The target was a DsrE family protein from Natrialbaceae.

Target sequence: MNRRQYLAGTGVLVSSGAIGATETGRAHENNNSSNRTGEETDGGQGPATRTVLHLSSDDVAVQEMALMNAKNLLEDPTVNNREIRFVANMRAIFAYVEGETEHADLVRSLAESGVEFKACENAMATLDVSESELLPVVDTVPSAVGEIAKRQAEGYGYLKVP

Starting minibinder sequence: NNYTKAEQDAQYKEFKELSYDLVDAVDDGDFKEADRFFDIQIEYIKNASPLNRKRYKRLLKRLIFKDEILGDPDGRIIIKYFQSLIKLLN

Backbone model:
Amino acid sequence: MNRRQYLAGTGVLVSSGAIGATETGRAHENNNSSNRTGEETDGGQGPATRTVLHLSSDDVAVQEMALMNAKNLLEDPTVNNREIRFVANMRAIFAYVEGETEHADLVRSLAESGVEFKACENAMATLDVSESELLPVVDTVPSAVGEIAKRQAEGYGYLKVP
Amino acid sequence: NNYTKAEQDAQYKEFKELSYDLVDAVDDGDFKEADRFFDIQIEYIKNASPLNRKRYKRLLKRLIFKDEILGDPDGRIIIKYFQSLIKLLN
């Protein structure tokens, strides 16, 4: 991958000796013993899930992969999705910025299908992004880590994406 | 500075492409071309709307950050070009 591709985020710099993809789920394993008993009371449709997805990358290709993870989760017939929140912090909030993002159509499509997109206000302030510059389908939260902490306390599953 | 949204978006897209063209020129060792793209970017800055001044500055800061992570000699040259453009946006 050349420098232009790297700066534009159209390619993924693959770390040659450190394929850490097999370790990504280990860092945030707070959903190991939650209510997997299958005793949800909502009409016996199987266990409803509530999921918070977390993206931190400014890389356009990484952002696309993360959004496709959300799409795959939404479309997986084996998962009874009650709620999917997609939280971006750090420079990942550029996936939500009108005129900056390469993913506006995908974000809009996923939002129409029920994915709740959240941008970190602290990241917005640091990066000089106003709320009016966000895609209209995106909401803000005071901090991404606070949003994630609250959702996990309510029993949401957490996935760092991609 | 009284541009339509569409004109501002097109100008930002072109400024973005010029930034990448400058990067390619430096990587190729073609500093005559790098200077040419730099000079065109100066003209965009002179004529930029307030929104596009914000967009250009934000883009350049992001590109500097990415090149700082790489840490290579061509990246340092590119960073100097972009820092010079940012001074005109301040």
């Amino acid at each position: 991958m050349n420098r232009r591709q790297y700066l534009a985020g159209t390619g993924v710099l693959v770390s040659s000796g450190a394929i850490g993809a097999t370790e990504t789920g280990r860092a945030h394993e707070n959903n190991n013993s939650s209510n997997r008993t299958g005793e949800e009371t909502d009409g016996g449709q199987g266990p409803a899930t509530r999921t918070v997805l977390h993206l931190s990358s400014d890389d356009v290709a990484v952002q696309e992969m993360a959004l496709m993870n959300a799409k795959n989760l939404l479309e997986d017939p084996t998962v009874n999705n009650r709620e999917i929140r997609f939280v971006a912090n750090m420079r990942a909030i550029f996936a939500y910025v009108e005129g900056e993002t390469e993913h506006a159509d995908l974000v809009r499509s996923l939002a129409e299908s029920g994915v709740e997109f959240k941008a970190c206000e602290n990241a917005m302030a640091t990066l000089d992004v106003s709320e009016s510059e966000l895609l209209p389908v995106v909401d803000t939260v005071p901090s991404a880590v606070g949003e994630i902490a609250k959702r996990q306390a309510e029993g949401y599953g957490y996935l760092k994406v991609p | 500075n009284n541009y339509t949204k569409a004109e501002q978006d097109a100008q930002y897209k072109e400024f973005k492409e010029l930034s990448y063209d400058l990067v390619d020129a430096v990587d190729d060792g073609d500093f005559k071309e790098a200077d040419r793209f730099f000079d065109i970017q100066i003209e965009y800055i002179k004529n930029a709307s307030p929104l596009n001044r914000k967009r250009y500055k934000r883009l350049l800061k992001r590109l500097i950050f990415k090149d700082e992570i790489l840490g290579d000699p061509d990246g340092r040259i590119i960073i100097k070009y972009f820092q010079s453009l940012i001074k005109l946006l301040n």

All structures and binding outcomes described here were predicted by computation, and none was measured experimentally.

In trial 1, Lys5Glu + Leu70Arg was expected to reduce affinity relative to the parent, the best design so far and at this point the starting one. Binder Lys5, in helix 1, had grazed target Glu98, and Leu70, in a loop, had rested against target Arg3, Tyr6 and Leu13. The variant could not be placed reliably. Each substitution may have set like charges side by side.

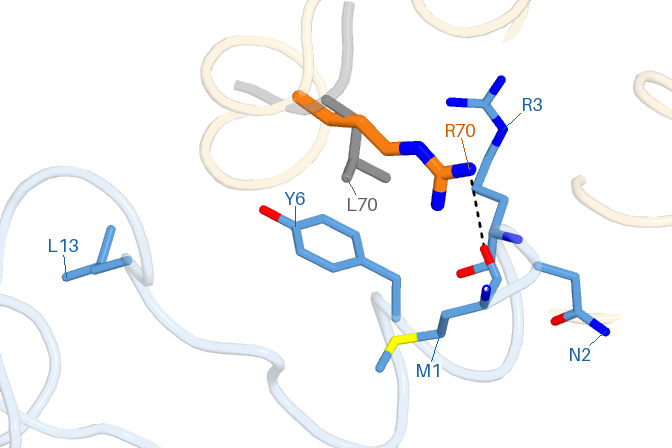
Leu70Arg near target Arg3, Tyr6 and Leu13, with the old side chain gray, the new one orange and target residues blue. Each close-up shows one of several predicted models, with close polar atoms joined by dashes; only those that persist from model to model count as bonds in the text.

Trial 2, Lys16His + Leu70Ser, was predicted to be harmless but offered no gain, so the parent stayed. His16 in helix 1 lost the lysine's faint contact with target Gly99, Glu100 and Glu102, and Ser70 reached only target Tyr6. Leucine's wider hydrophobic contact therefore seemed dispensable.

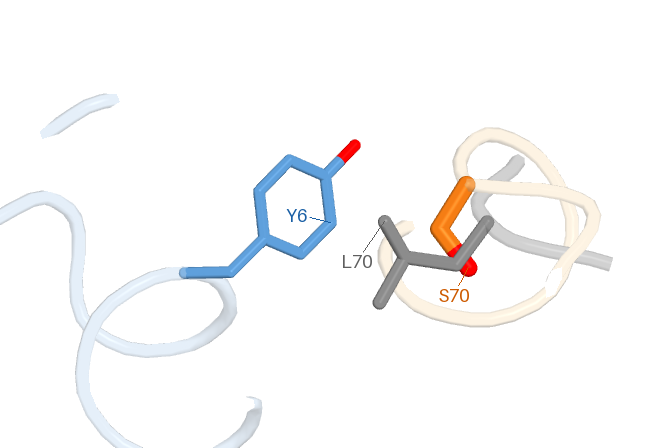
Leu70Ser beside target Tyr6, with the old binder laid onto the new pose.

For Tyr20Asp + Arg55Trp + Lys66Tyr, in trial 3, a large reduction in affinity was expected. Binder Tyr20 in helix 1 had lain against target Arg4, Leu7 and Ala8, Arg55 in helix 3 had skirted target residues 98–100, and loop residue Lys66 had hydrogen-bonded with target Tyr6 and Leu7. No dependable pose emerged. Lost aromatic packing and lost positive charge were both plausible causes.

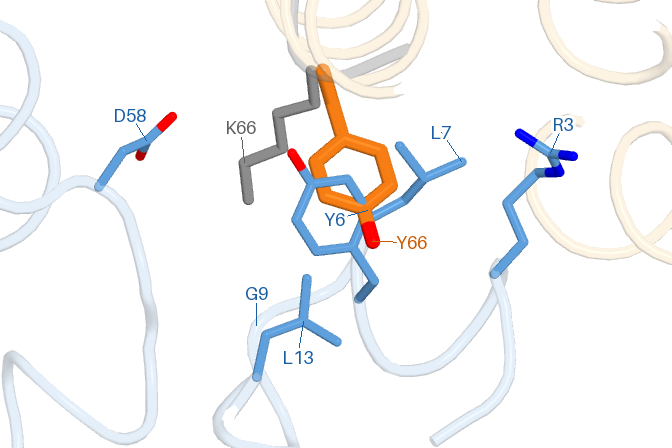
Lys66Tyr near target Tyr6, Leu7 and Asp58, with the variant laid onto the parent's pose.

Arg58Val + Arg62Met + Leu70Met was predicted to be harmful in trial 4. In helix 3, binder Arg58 had formed salt bridges with target Glu100 and Glu133 while lying against Phe94 and Val129, and binder Arg62 had paired with target Asp58. The new pose was uncertain, but neutral side chains could not have kept these ion pairs.

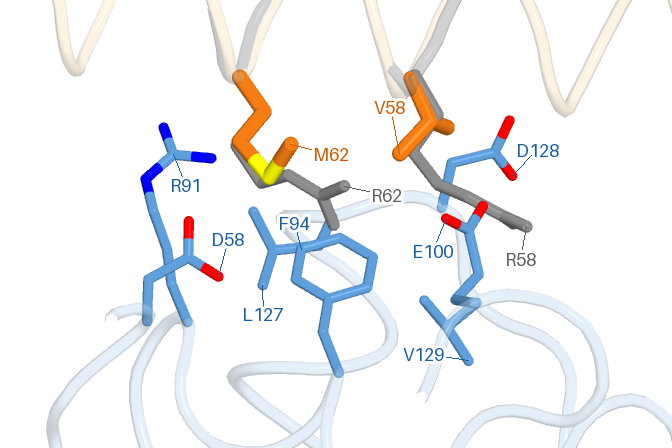
Arg58Val + Arg62Met near target Asp58, Phe94 and Glu100, with the variant laid onto the parent's pose.

Trial 5 introduced Lys5His + Asp21Glu + Leu70Asp, which was expected to leave affinity about unchanged and was not kept. His5 made no lasting contact, and Glu21 in helix 1 only brushed target Arg4, where aspartate had formed a salt bridge. Asp70, like serine before it, touched only target Tyr6, suggesting that small polar residues fitted there.

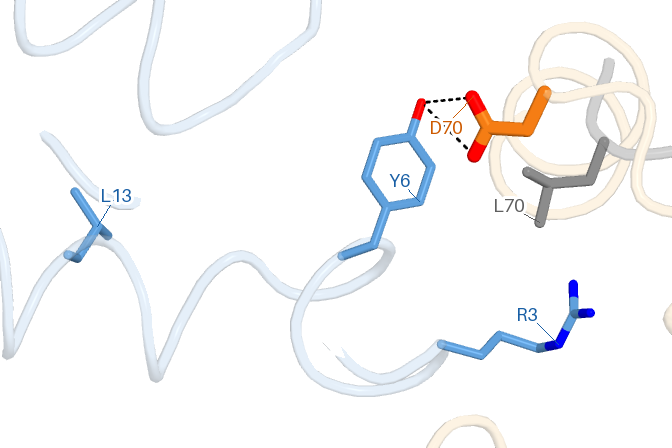
Leu70Asp near target Arg3, Tyr6 and Leu13.

The prediction for trial 6, Lys54Gln + Arg55Gln + Leu70Phe, was reduced affinity. Binder Lys54 in helix 3 had touched target Asp128 and formed a salt bridge with Glu133. The binding mode became unclear, possibly because helix 3 lost two positive charges facing an acidic surface, although the bulkier Phe70 could also have contributed.

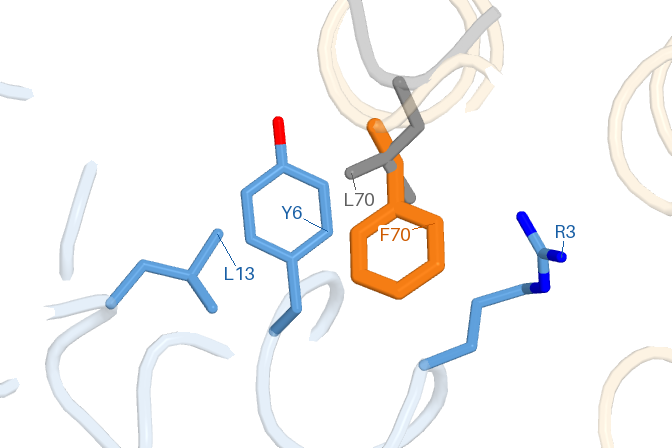
Leu70Phe near target Arg3, Tyr6 and Leu13, with the variant laid onto the parent's pose.

In trial 7, Asp27Trp + Phe65Gln + Gly75His was predicted to be harmless, and the parent was retained. Trp27 in helix 1 traded a salt bridge with target Arg3 for packing against Arg3 and Leu7, which may have compensated. Gln65 in helix 3 lost the phenylalanine's contact with target Arg91, and His75 in helix 4 held no stable contact.

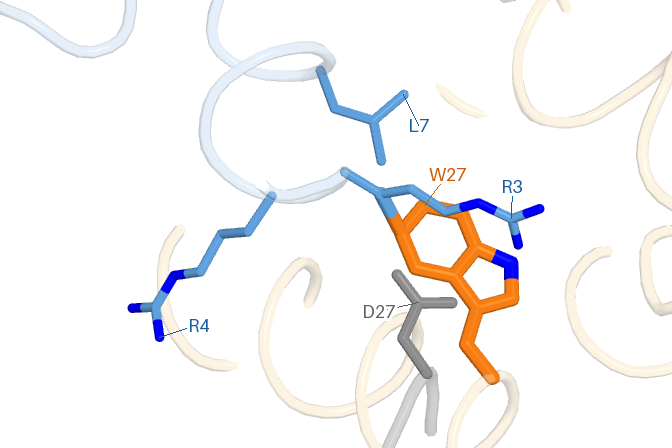
Asp27Trp near target Arg3, Arg4 and Leu7.

Tyr12Arg + Lys54Tyr + Leu70Phe, in trial 8, was expected to reduce affinity. Binder Tyr12 in helix 1 had rested on target Glu100 and hydrogen-bonded to it. The variant had no trustworthy pose. It shared both Phe70 and the loss of Lys54 with trial 6, so their effects remained entangled.

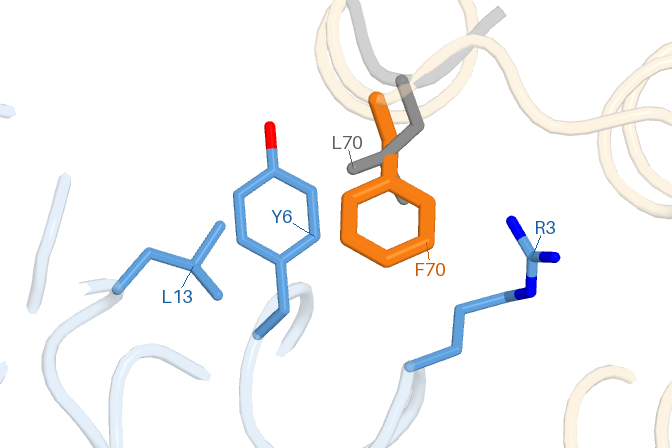
Leu70Phe beside target Arg3, Tyr6 and Leu13, with this variant laid onto the parent's pose.

Little change in affinity was expected from Asp21Gln + Lys66Leu in trial 9, and neither substitution was kept. Gln21 gave up the salt bridge with target Arg4. Leu66 still lay against target Tyr6 and Leu7 but lacked the lysine's hydrogen bonds, so an aliphatic contact apparently sufficed in this variant.

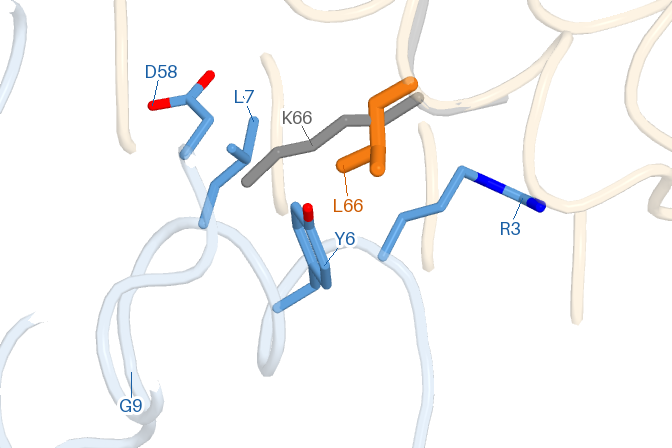
Lys66Leu near target Tyr6 and Leu7.

Trial 10, Tyr12Phe + Arg58Gln, was predicted to be harmful, and its pose was unresolved. Phe12 lacked the hydroxyl available for bonding to target Glu100, and Gln58 lacked the charge that had linked target Glu100 and Glu133. Weaker anchoring around Glu100 was a likely explanation.

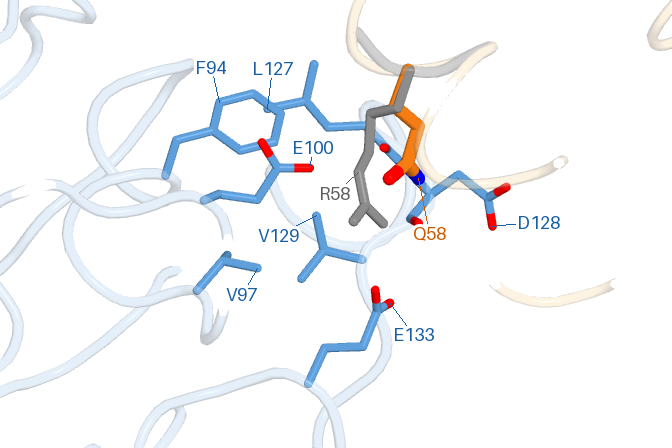
Arg58Gln near target Phe94, Glu100 and Glu133, with the variant laid onto the parent's pose.

With Lys54Phe + Phe65Leu + Lys66Phe, in trial 11, affinity was expected to fall. No reliable complex was obtained. Because the Phe65 contact and the Lys66 charge had each been lost earlier without evident cost, suspicion fell on the missing salt bridge to target Glu133 or on a ring at binder position 66.

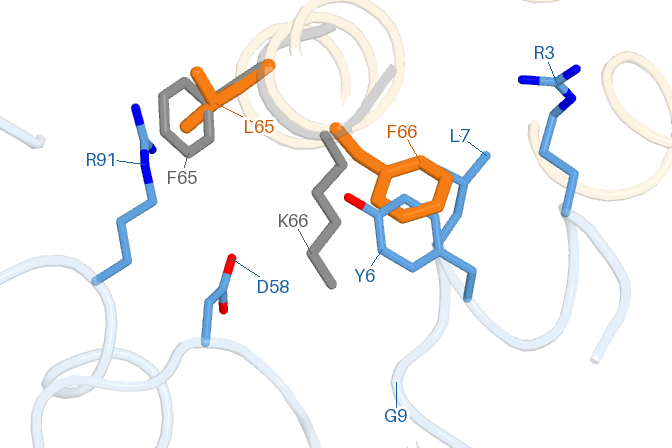
Lys66Phe + Phe65Leu near target Tyr6, Leu7 and Arg91, with the variant laid onto the parent's pose.

In trial 12, Lys16Thr + Arg55Ala + Asp72Tyr was predicted to be harmful. Binder Asp72, in a loop, had formed a salt bridge with target Arg3, which tyrosine could not replace. The other two substitutions removed positive charges near target Glu100. With the pose in doubt, these effects could not be separated.

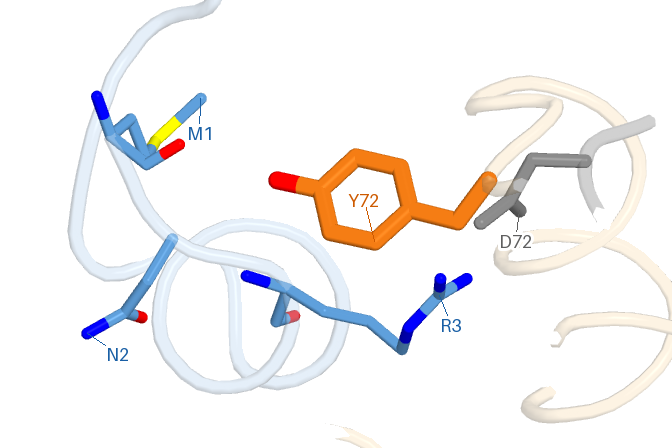
Asp72Tyr near target Met1, Asn2 and Arg3, with the variant laid onto the parent's pose.

Tyr12Lys + Arg58Phe + Phe65Tyr was expected to reduce affinity in trial 13, and its placement was uncertain. A ring at binder position 58 might have packed against target Phe94 but could not form salt bridges. Valine, glutamine and phenylalanine there had all accompanied predicted losses, consistent with a need for arginine's reach and charge.

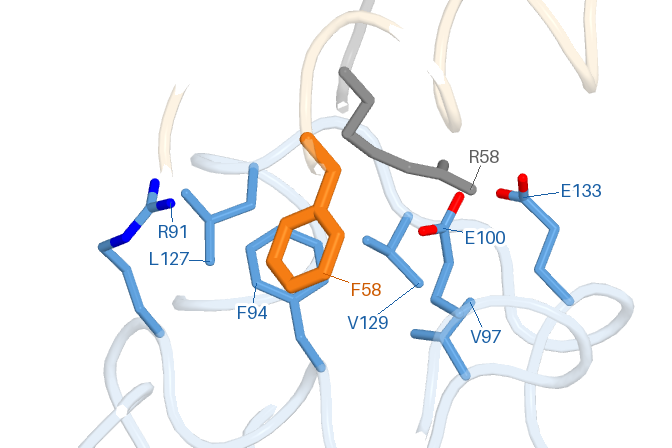
Arg58Phe near target Phe94, Glu100 and Glu133.

Trial 14, Asp9Asn + Lys16Glu + Ile40Trp, was expected to enhance affinity greatly, and this variant became the parent. Asn9 in helix 1 gained a contact with target Gly99, while binder Lys5 formed a salt bridge with target Glu98 and binder Lys13 hydrogen-bonded to the backbone of target Glu100. Neutralizing Asp9 may have eased the approach to this acidic loop. However, Glu16 sat near the like charge of target Glu102, and position 40 in helix 2 made no lasting contact before or after, so no single substitution could be credited.

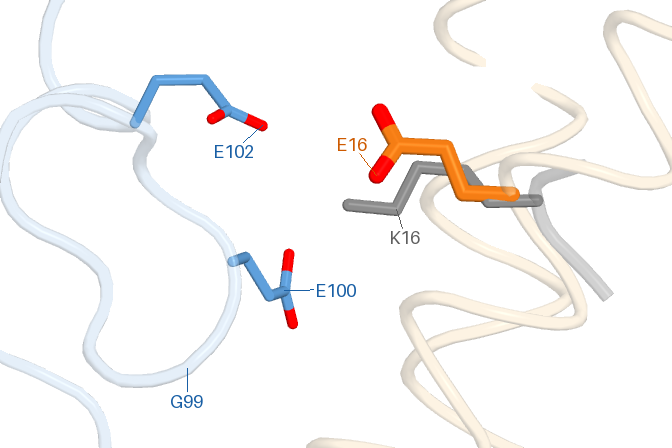
Lys16Glu near target Gly99, Glu100 and Glu102.

Against this parent, Asp21Asn + Lys66Gln was predicted to be harmful in trial 15. Asn21 replaced the salt bridge to target Arg4 with a hydrogen bond, and Gln66 kept its contacts with target Tyr6 and Leu7 except the hydrogen bond to the Leu7 backbone. Similar losses had been tolerated in trial 9, and other contacts were both gained and lost, so the cause was unclear.

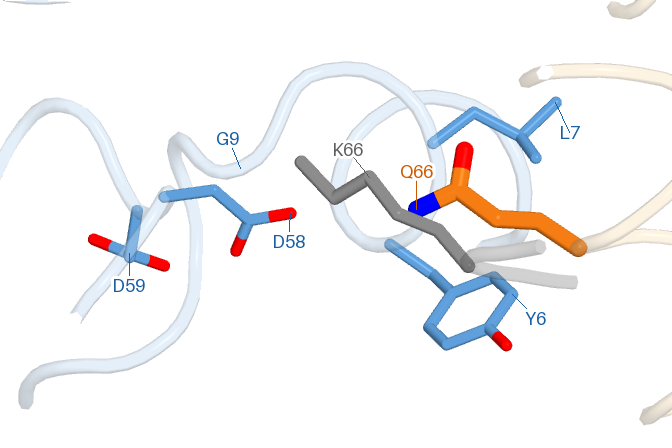
Lys66Gln near target Tyr6, Leu7 and Asp58.

In trial 16, Arg36Ile + Phe37Asp was predicted to be helpful and was carried into a new parent. Neither loop position touched the target persistently before or after, but the pose shifted. Binder Glu16 gained a salt bridge with target Arg3, while binder Lys13 came near that like charge and the salt bridge from binder Glu17 to target Arg4 disappeared. Any benefit was presumably indirect.

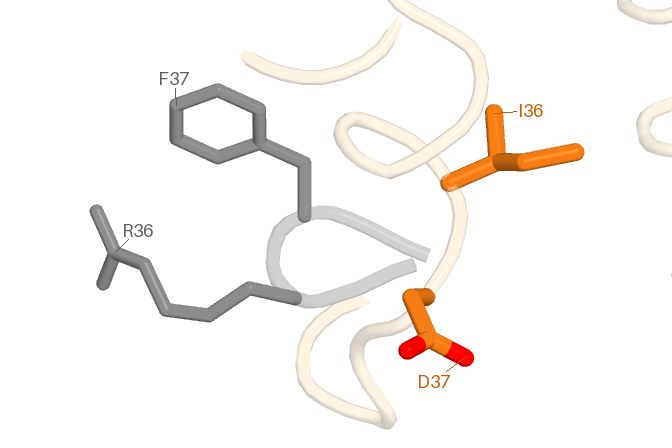
Arg36Ile + Phe37Asp, with the old binder laid onto the new pose and no target residue close enough to be drawn.

A large reduction in affinity was expected for trial 17, Tyr20Gln + Arg55Gln + Arg62Lys. In the parent, binder Tyr20 lay against target Arg3, binder Arg55 formed a salt bridge with target Glu100 and hydrogen-bonded to the Glu98 backbone, and binder Arg62 rested on target Phe94. The variant had no credible pose. As in trial 3, Tyr20 and Arg55 were lost together, suggesting that at least one mattered considerably.

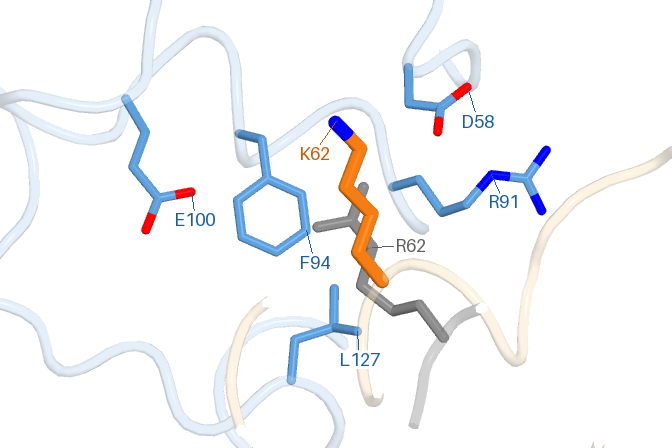
Arg62Lys near target Asp58, Arg91 and Phe94.

The best design overall came from trial 16 and carried Asp9Asn + Lys16Glu + Arg36Ile + Phe37Asp + Ile40Trp. Its interface was modelled with confidence, and its predicted affinity was far higher than that of the starting design.

Final sequence: NNYTKAEQNAQYKEFEELSYDLVDAVDDGDFKEADIDFDWQIEYIKNASPLNRKRYKRLLKRLIFKDEILGDPDGRIIIKYFQSLIKLLN

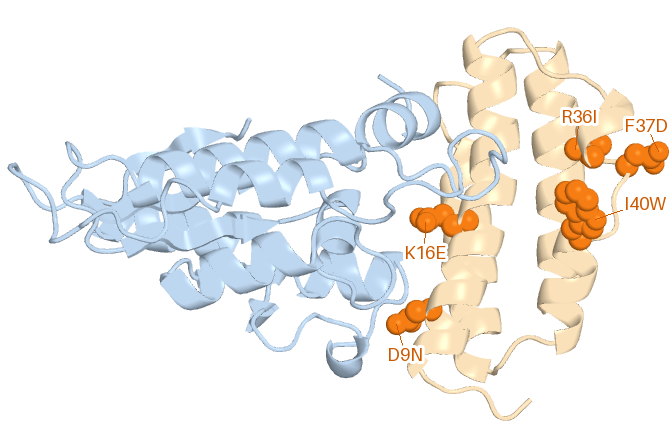
The final complex, with the target pale blue, the binder pale orange and side chains that differ from the start as orange spheres.

The predictions favored a binder that matched two oppositely charged regions of the target. The acidic surface formed by target Glu98, Glu100, Glu102, Asp128 and Glu133 suited long basic side chains at binder positions 13, 54, 55 and 58, with Tyr12 against target Glu100, neutral Asn9 against target Gly99, and Arg58 and Arg62 on target Phe94. The target's basic N-terminus suited acidic residues: binder Glu16 paired with target Arg3, beside binder Tyr20, while binder Asp24, Asp27, Asp28 and Asp30 engaged target Asn2 or Arg4.

The predictions argued against removing positive charge from helix 3, replacing binder Tyr12 or Tyr20, or placing rings at binder positions 66 and 70, although every such change was made alongside others. Binder position 70 tolerated small polar residues, and positions 65 and 66 lay outside the final interface.